Mutations in a minibinder against a phosphotyrosine protein phosphatase domain

The target is a phosphotyrosine protein phosphatase I domain-containing protein from unclassified Deltaproteobacteria, and the sequence used may be a single domain of it.

Target sequence: MDWNYGRIIMVCSGNICRSPMAQELARLKFEERGLRPMIISMGTLGIVGRPAEPHAVEAIAQIGGDLSRHSSQSLSRGLVDVADVVFGMDATHMVAIRQCGTNAFKNSKLLAKYHTPPKAEIWDPVGGSLADFCFVRDEISSCLDAWFRTEVE

Starting binder sequence: MQRPERLFPDELKAADAAWKAGDREKLRRALKKLADRIKEEYPDADDETAESMARSYAKSYRLLNRLR

Backbone model:
Amino acid sequence: MDWNYGRIIMVCSGNICRSPMAQELARLKFEERGLRPMIISMGTLGIVGRPAEPHAVEAIAQIGGDLSRHSSQSLSRGLVDVADVVFGMDATHMVAIRQCGTNAFKNSKLLAKYHTPPKAEIWDPVGGSLADFCFVRDEISSCLDAWFRTEVE
Amino acid sequence: MQRPERLFPDELKAADAAWKAGDREKLRRALKKLADRIKEEYPDADDETAESMARSYAKSYRLLNRLR
Repeated sequence: MDWNYGRIIMVCSGNICRSPMAQELARLKFEERGLRPMIISMGTLGIVGRPAEPHAVEAIAQIGGDLSRHSSQSLSRGLVDVADVVFGMDATHMVAIRQCGTNAFKNSKLLAKYHTPPKAEIWDPVGGSLADFCFVRDEISSCLDAWFRTEVE
Repeated sequence: MQRPERLFPDELKAADAAWKAGDREKLRRALKKLADRIKEEYPDADDETAESMARSYAKSYRLLNRLR
């Protein structure tokens, strides 16, 4: 087992749509590989204690995940700066991650860069339809698959 | 860490007002001004990145207003 990722953090703005979905998607993909890293998600807006959006919960449930107990949390500088990898969904998240410290900057990745072709962002589906959330779920999943392939190579 | 509403208060308010009014052209102009301010604050951001950040900050501003 050659994985060096014990602590993984997903960051978006509200921690109610994209980063909770990314957290659960990553957990499922690591589980498929017999691995159980610590995976958490955080938001840059300081929204605390709120559930994932209903469409995010449903989109994840459709593929066998569970976000029903998710509770939003703020970006924690200390946790971000000791993570093995930190994913941002867009450039505003990357700015916030970089400000957490030197290790955070070094280990930060823009998730959308793993899209084929690379994109500038994972689009924010907040306020959208279930179909919008499912589209974003699938984009995140595809980017994570590509990230996994990069680590194997 | 400085929050975008402290860095770009007038630009975010203008974008929010244009969005609420459904005024597509006014919103486009407000987001352009916000992107210009973002490039001033983050000189390494190219135009595409600054425009993406502008849309993200404006949408986040709307979310915060809904939840407050």

The site is built mostly from target loops, which supply nonpolar I16, L45, I47 and V126, polar S13, and charged R50, E53, D90, E121 and D124. Target A91, T92, V95 and Q99 add a helical surface. The 68-residue minibinder faces this site mainly with its fourth helix. All structures and binding effects described here are computed predictions, not measurements. Every mutation is in the binder and is made on the current lead, the best design so far.

Design 1 carries Y42M/M53Q/K59N. Binder loop residue Y42 rests on target V95. In helix 4, M53 lies against target A91 and T92, while K59 contacts target D124 and V126 and hydrogen-bonds to the D124 backbone. The design is predicted to impair binding severely, and the model cannot place it reliably. Losing nonpolar surface and the reach of lysine could both matter, but the effects cannot be separated.

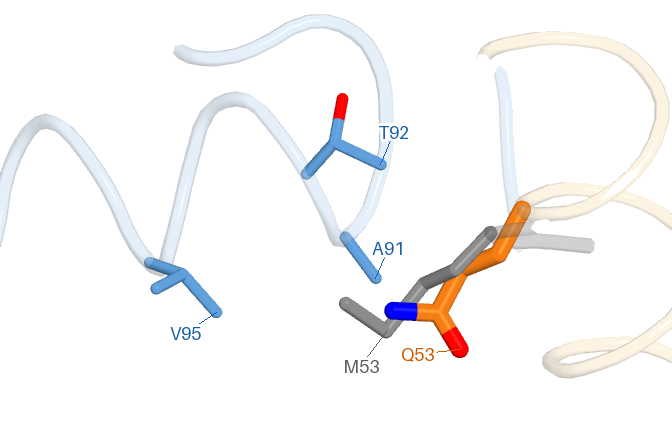
M53Q beside target A91, T92 and V95, with the old side chain in gray, the new one in orange and target residues in blue. Each close-up shows one of several predicted models, with close polar atoms joined by dashes; the text goes by what most predictions agree on, which may be fewer bonds.

Design 2, M53L/L67W, again changes the methionine over target A91 and T92, along with the leucine late in helix 4 that meets target I47 and R50. By the model, it is much less likely to bind than the starting design. No dependable complex emerges. Both replacements are hydrophobic, so shape may be the difficulty: leucine branches where methionine does not, and tryptophan is far larger than leucine.

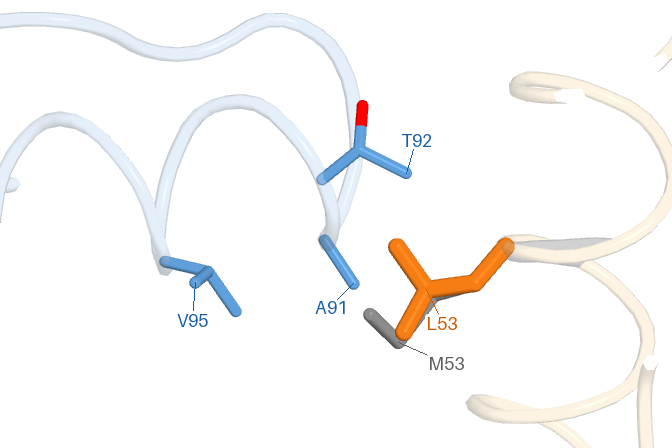
M53L near target A91, T92 and V95, overlaid on the earlier pose.

Design 3 introduces S56L/L64H in helix 4, where S56 hydrogen-bonds to target D90 and T92 and L64 covers target L45 and I47. It scores far below the starting design in the prediction, with its position on the target unresolved. A nonpolar group now faces polar partners and a polar ring faces nonpolar ones, and either mismatch could be responsible.

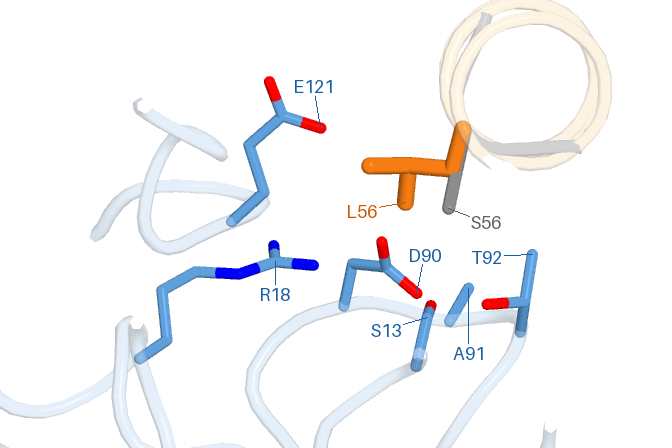
S56L among target S13, D90, T92 and E121, overlaid on the earlier pose.

Design 4 makes the single mutation S60G, removing a helix 4 serine that hydrogen-bonds to target S13 and contacts target L45. It is expected to be a stronger binder and becomes the current lead. Glycine only grazes L45 and gives up the hydrogen bond, so the contacts do not explain the gain. One possibility is that the helix sits more comfortably against the target without a side chain here.

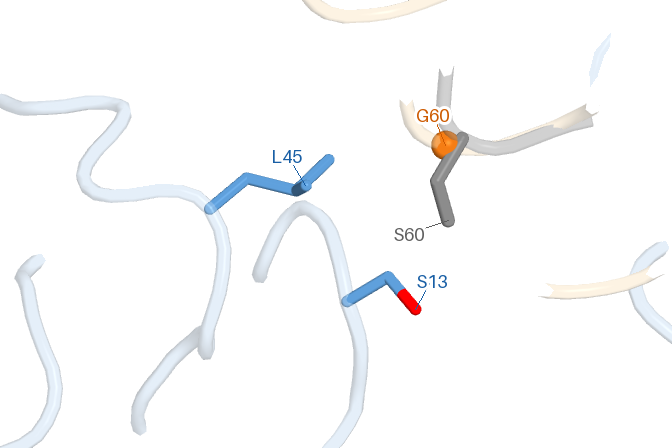
S60G with target S13 and L45.

Design 5, Q2N, shortens a residue in the binder's N-terminal loop that just brushes target Q99. Predicted binding is essentially unchanged, and the current lead stays. The asparagine has no persistent partner, which suggests that the original contact contributes little.

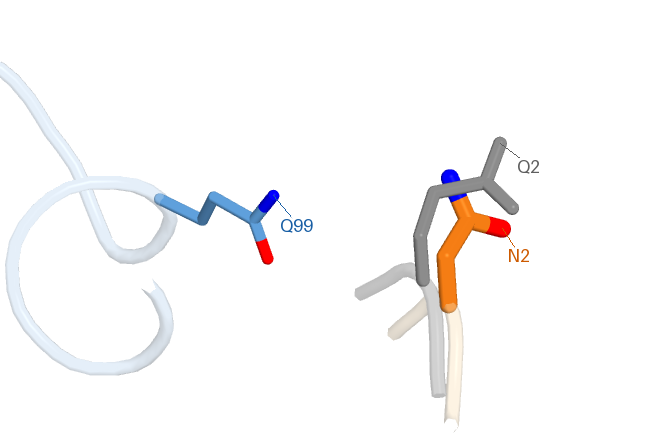
Q2N with target Q99.

Design 6 combines G60A/R66N/R68K. G60 skims target L45, R66 in helix 4 forms a salt bridge with target E53, and terminal R68 has no regular partner. This design scores below the current lead in the model. A60 now presses against L45, while N66 and K68 make no lasting contact. Elsewhere, binder E48 meets target A120 and binder R55 forms a salt bridge with target E121. These additions apparently fail to offset the lost bridge to E53, crowding at position 60, or both.

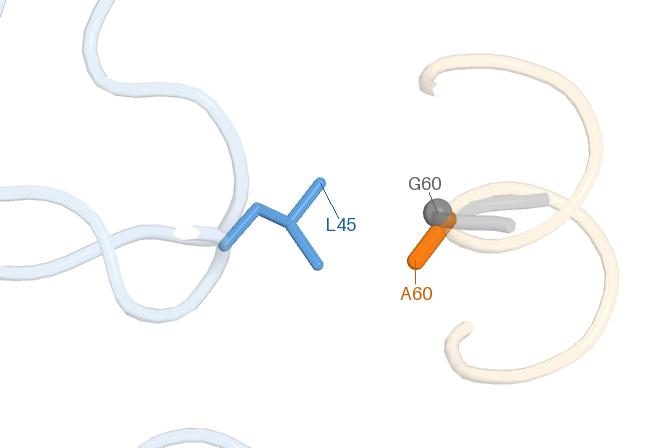
G60A with target L45.

In design 7, S52Y/R66H/L67D, all the mutations fall in helix 4. S52 hydrogen-bonds to target E121, R66 pairs with target E53, and L67 lies against target I47 and R50, with a backbone hydrogen bond to the latter. A much weaker binder is expected, and no trustworthy placement is found. Plausible causes are the bulk of tyrosine, the shorter and mostly neutral histidine, and a carboxylate beside I47.

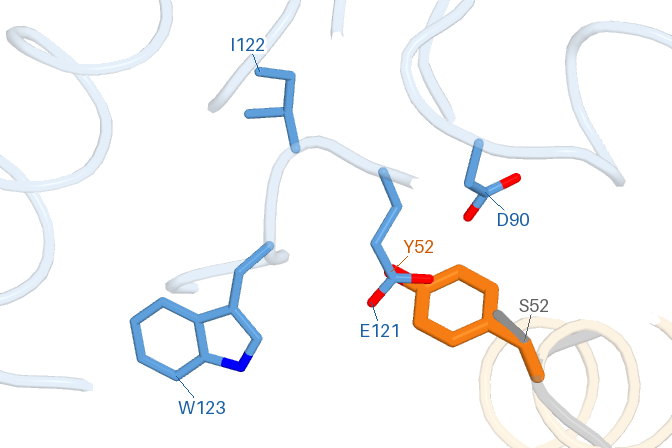
S52Y near target D90, E121, I122 and W123, overlaid on the earlier pose.

Design 8 changes only the methionine that lies over target A91 and T92, by M53T. This mutation is predicted to impair binding greatly, leaving the arrangement of the complex uncertain. Threonine is short, polar and less suited to a helix. Considered with the glutamine and leucine designs, the result suggests that a long, flexible, nonpolar chain fits this surface best.

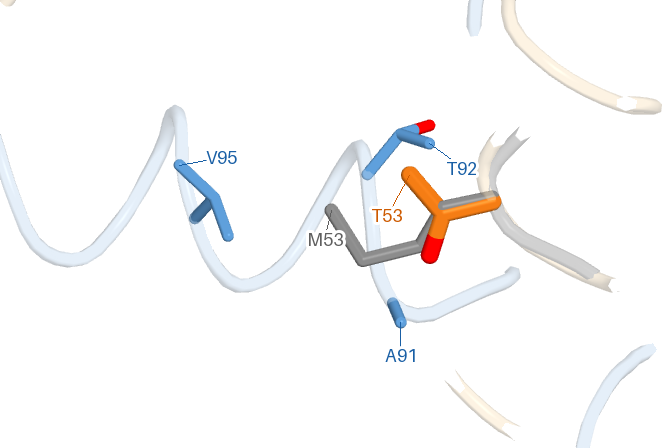
M53T near target A91, T92 and V95, overlaid on the earlier pose.

Design 9 is Q2P/R28E/T49D. Binder Q2 lightly touches target Q99, R28 in helix 3 has no steady partner, and T49 in helix 4 grazes target A91. The design is less likely to bind than the current lead, by the model. P2 and E28 make no sustained contact, and D49 brushes target A120. These marginal contacts explain little, although added negative charge may be unwelcome near an acidic site.

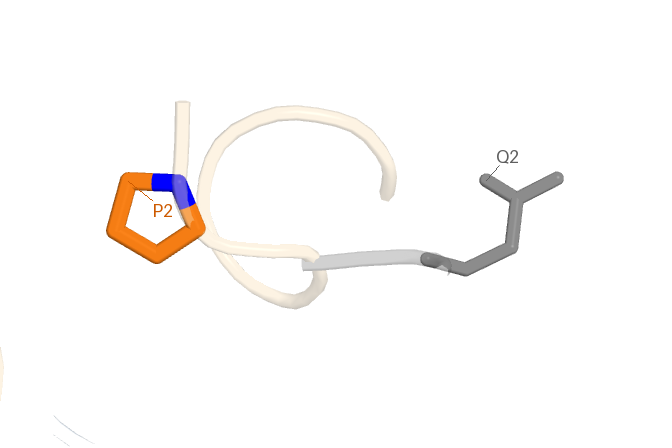
Q2P, with the old binder overlaid on the new pose and no target residue close enough to draw.

Design 10 applies R3W/R68E near the binder's two ends. In the current lead, R3 of helix 1 skims target T44, L45 and G46, and R68 has no consistent contact. In the prediction it scores far below the lead, without a reliable bound position. Such light contacts do not account for so large a loss, though the bulk of tryptophan or the shift in charge might.

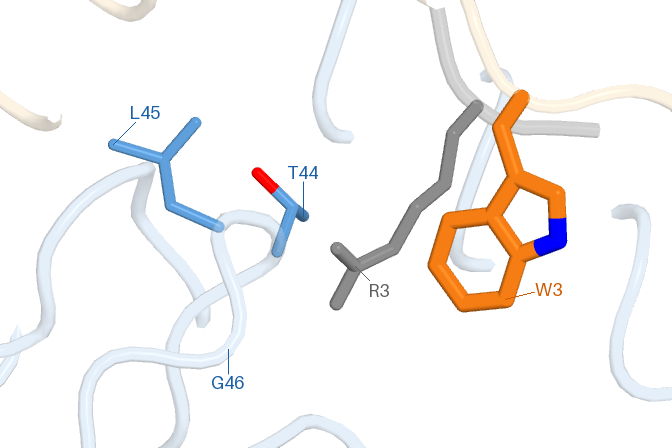
R3W near target T44, L45 and G46, overlaid on the earlier pose.

Design 11, M53L/S56G, alters the methionine against target A91 and T92 and the serine bonded to target D90 and T92. It is expected to be a far weaker binder. L53 still contacts A91 and T92, but G56 only grazes its former partners. Binder S52 also loses its hydrogen bond to target E121, and binder K59 loses its bond and packing with target D124. The pair of mutations seems to unsettle the neighboring polar network, so nonpolar contact at position 53 is not enough.

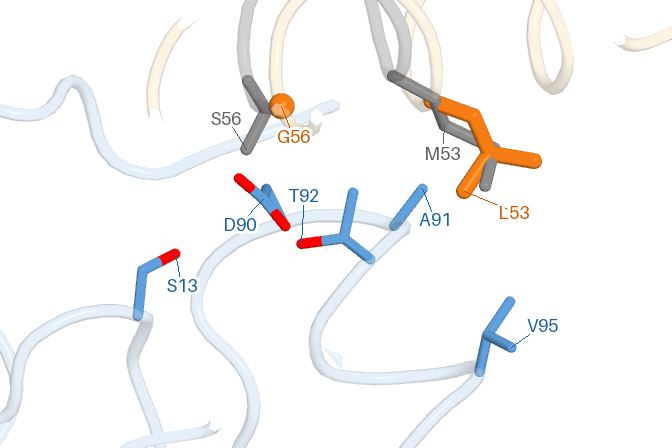
M53L/S56G with target S13, D90, A91, T92 and V95.

Design 12 makes L67K alone, at the leucine that contacts target I47 and R50 and bonds to R50 through its backbone. By the model, binding becomes much less likely, and no dependable complex forms. Lysine would put a positive charge beside R50 and offer I47 a poorer nonpolar partner, either of which could explain the loss.

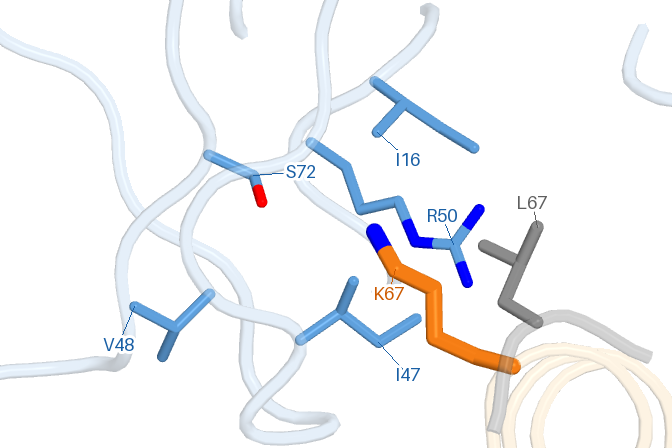
L67K near target I16, I47 and R50, overlaid on the earlier pose.

Design 13 carries R3E/L27H/A45V. Binder R3 skims target T44, L45 and G46, while binder L27 in helix 3 and binder A45 in a loop have no regular target contact. The combination is predicted to improve binding and becomes the current lead. E3 lightly touches target Q99, and H27 and V45 stay out of the interface. Binder Q2 now rests against target L45 and hydrogen-bonds to its backbone. A repositioned N-terminus may underlie the gain, but no single mutation can be credited.

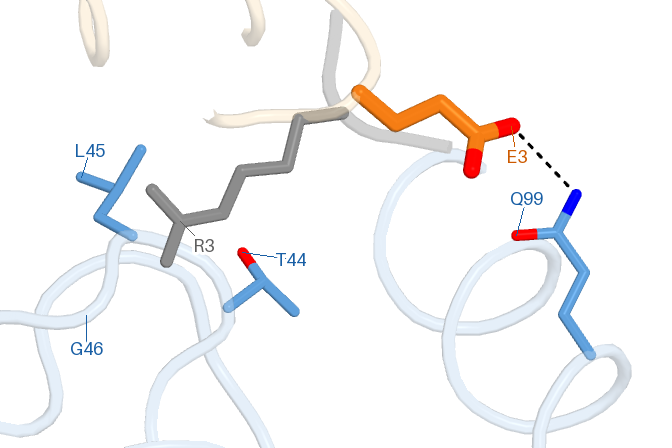
R3E with target T44, L45, G46 and Q99.

Design 14, Y42W/S56Y, enlarges both the tyrosine on target V95 and the serine bonded to target D90 and T92. It scores far below the current lead in the model, which cannot settle on a placement. Tyrosine keeps a hydroxyl but probably cannot fit the space that serine occupies. The effect of W42 cannot be judged separately.

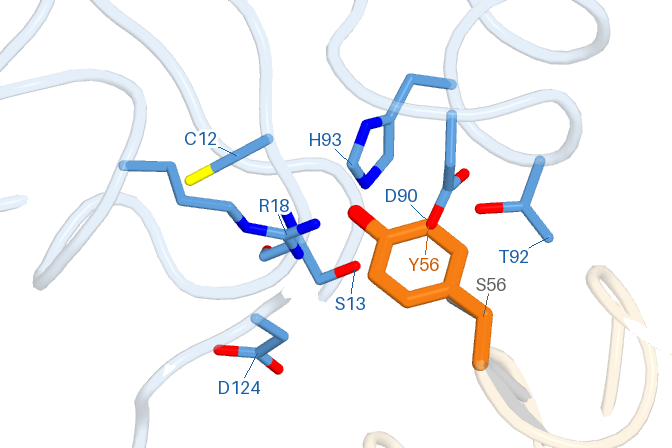
S56Y near target S13, R18, D90, T92 and D124, overlaid on the earlier pose.

Design 15 introduces R37K at a helix 3 position with no steady target contact. It is about as likely to bind as the current lead, by the model, and is not carried forward. The lysine also has no partner, consistent with a charge-preserving exchange outside the interface.

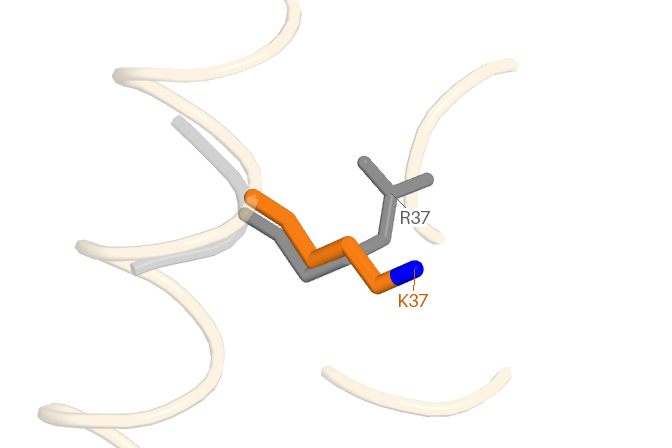
R37K, with no target residue close enough to draw.

Design 16 makes S56L on its own, replacing the hydroxyl bonded to target D90 and T92. The mutation is predicted to impair binding sharply. Leucine sits against both residues without hydrogen bonding. Binder M53 gains contact with target V95 and binder L63 with target L45, but binder Q2 loses its hold on L45 and binder S52 its bond to target E121. Extra nonpolar contact apparently cannot compensate. The leucine, glycine and tyrosine designs all fit a need for a small hydrogen-bonding side chain here.

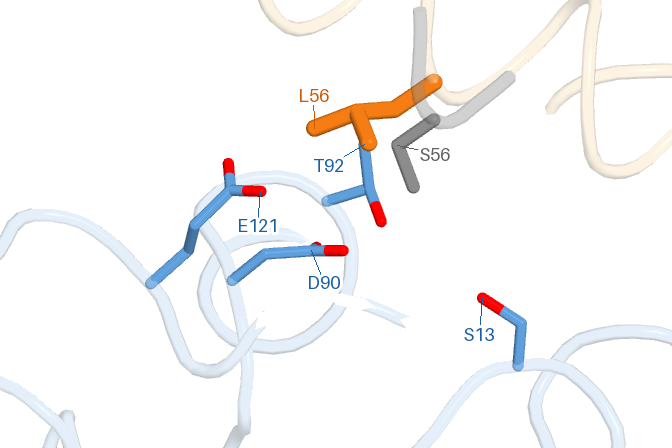
S56L with target S13, D90, T92 and E121.

Design 17 pairs Q2I/L67F. Binder Q2 contacts target L45 and bonds to its backbone, and L67 lies against target I47 and R50. This design is expected to be a stronger binder and becomes the current lead. I2 keeps the L45 contact without the hydrogen bond, and F67 meets the same partners as leucine. Binder L63 now reaches L45, while binder L64 draws back from it. Isoleucine may suit nonpolar L45, and the phenyl ring may cover I47 and R50 more fully, but neither mutation is tested alone.

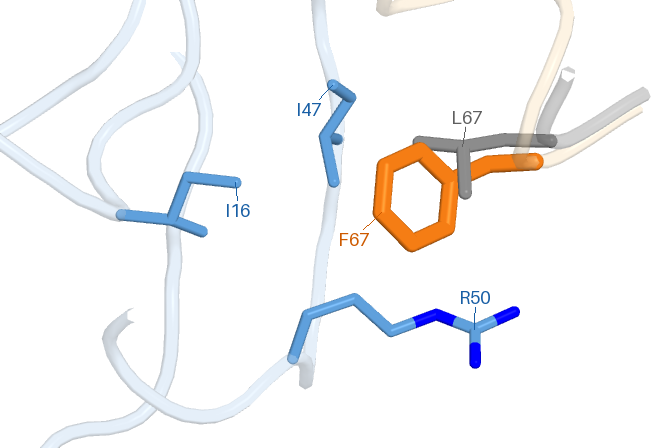
L67F with target I16, I47 and R50.

Design 18 is Y42D/L63K/L64A. Y42 rests on target V95, L63 in helix 4 spans target I16, L45 and I47, and L64 only brushes L45 and I47. It is far less likely to bind, by the model, and its placement is uncertain. Charged groups now face two hydrophobic patches, a more plausible cause than trimming L64, though the contributions are not isolated.

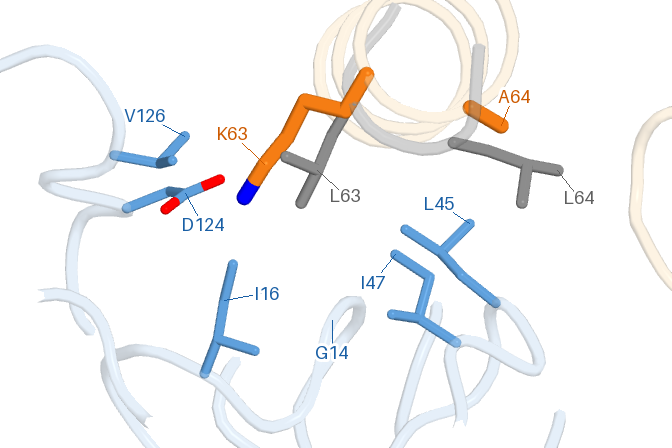
L63K/L64A near target I16, L45 and I47, overlaid on the earlier pose.

The best design overall is design 17, which carries Q2I/R3E/L27H/A45V/S60G/L67F. It has a confidently modelled interface and is predicted to bind much more strongly than the starting design.

Final binder sequence: MIEPERLFPDELKAADAAWKAGDREKHRRALKKLADRIKEEYPDVDDETAESMARSYAKGYRLLNRFR

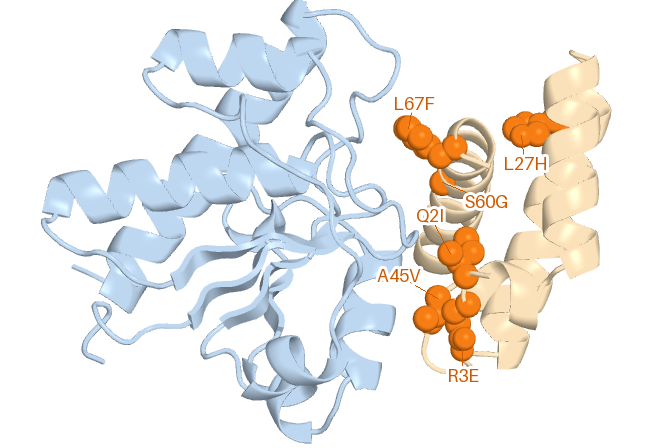
The final complex, with the target in pale blue, the binder in pale orange and side chains that differ from the start as orange spheres.

The predictions favor a binder helix with a compact polar center and nonpolar contacts on either side. At the center, binder position 56 needs a small hydrogen-bond donor such as serine for target D90, and glycine is preferred to serine at position 60. On one side, binder M53 supplies a flexible nonpolar chain for target A91 and T92, with Y57 also against T92 and Y42 against V95. On the other, binder I2, L63 and F67 cover the patch formed by target I16, L45 and I47, with F67 extending to R50.

Binder S52, K59 and R66 provide polar links to target E121, D124 and E53, respectively. The predictions favor keeping them, although each is changed only alongside other mutations. The clearest changes to avoid are leucine at position 56, threonine at 53 and lysine at 67. The combined designs also argue, less directly, against other replacements at 53 and 56, tryptophan at 67, and charged groups facing the target's hydrophobic patches.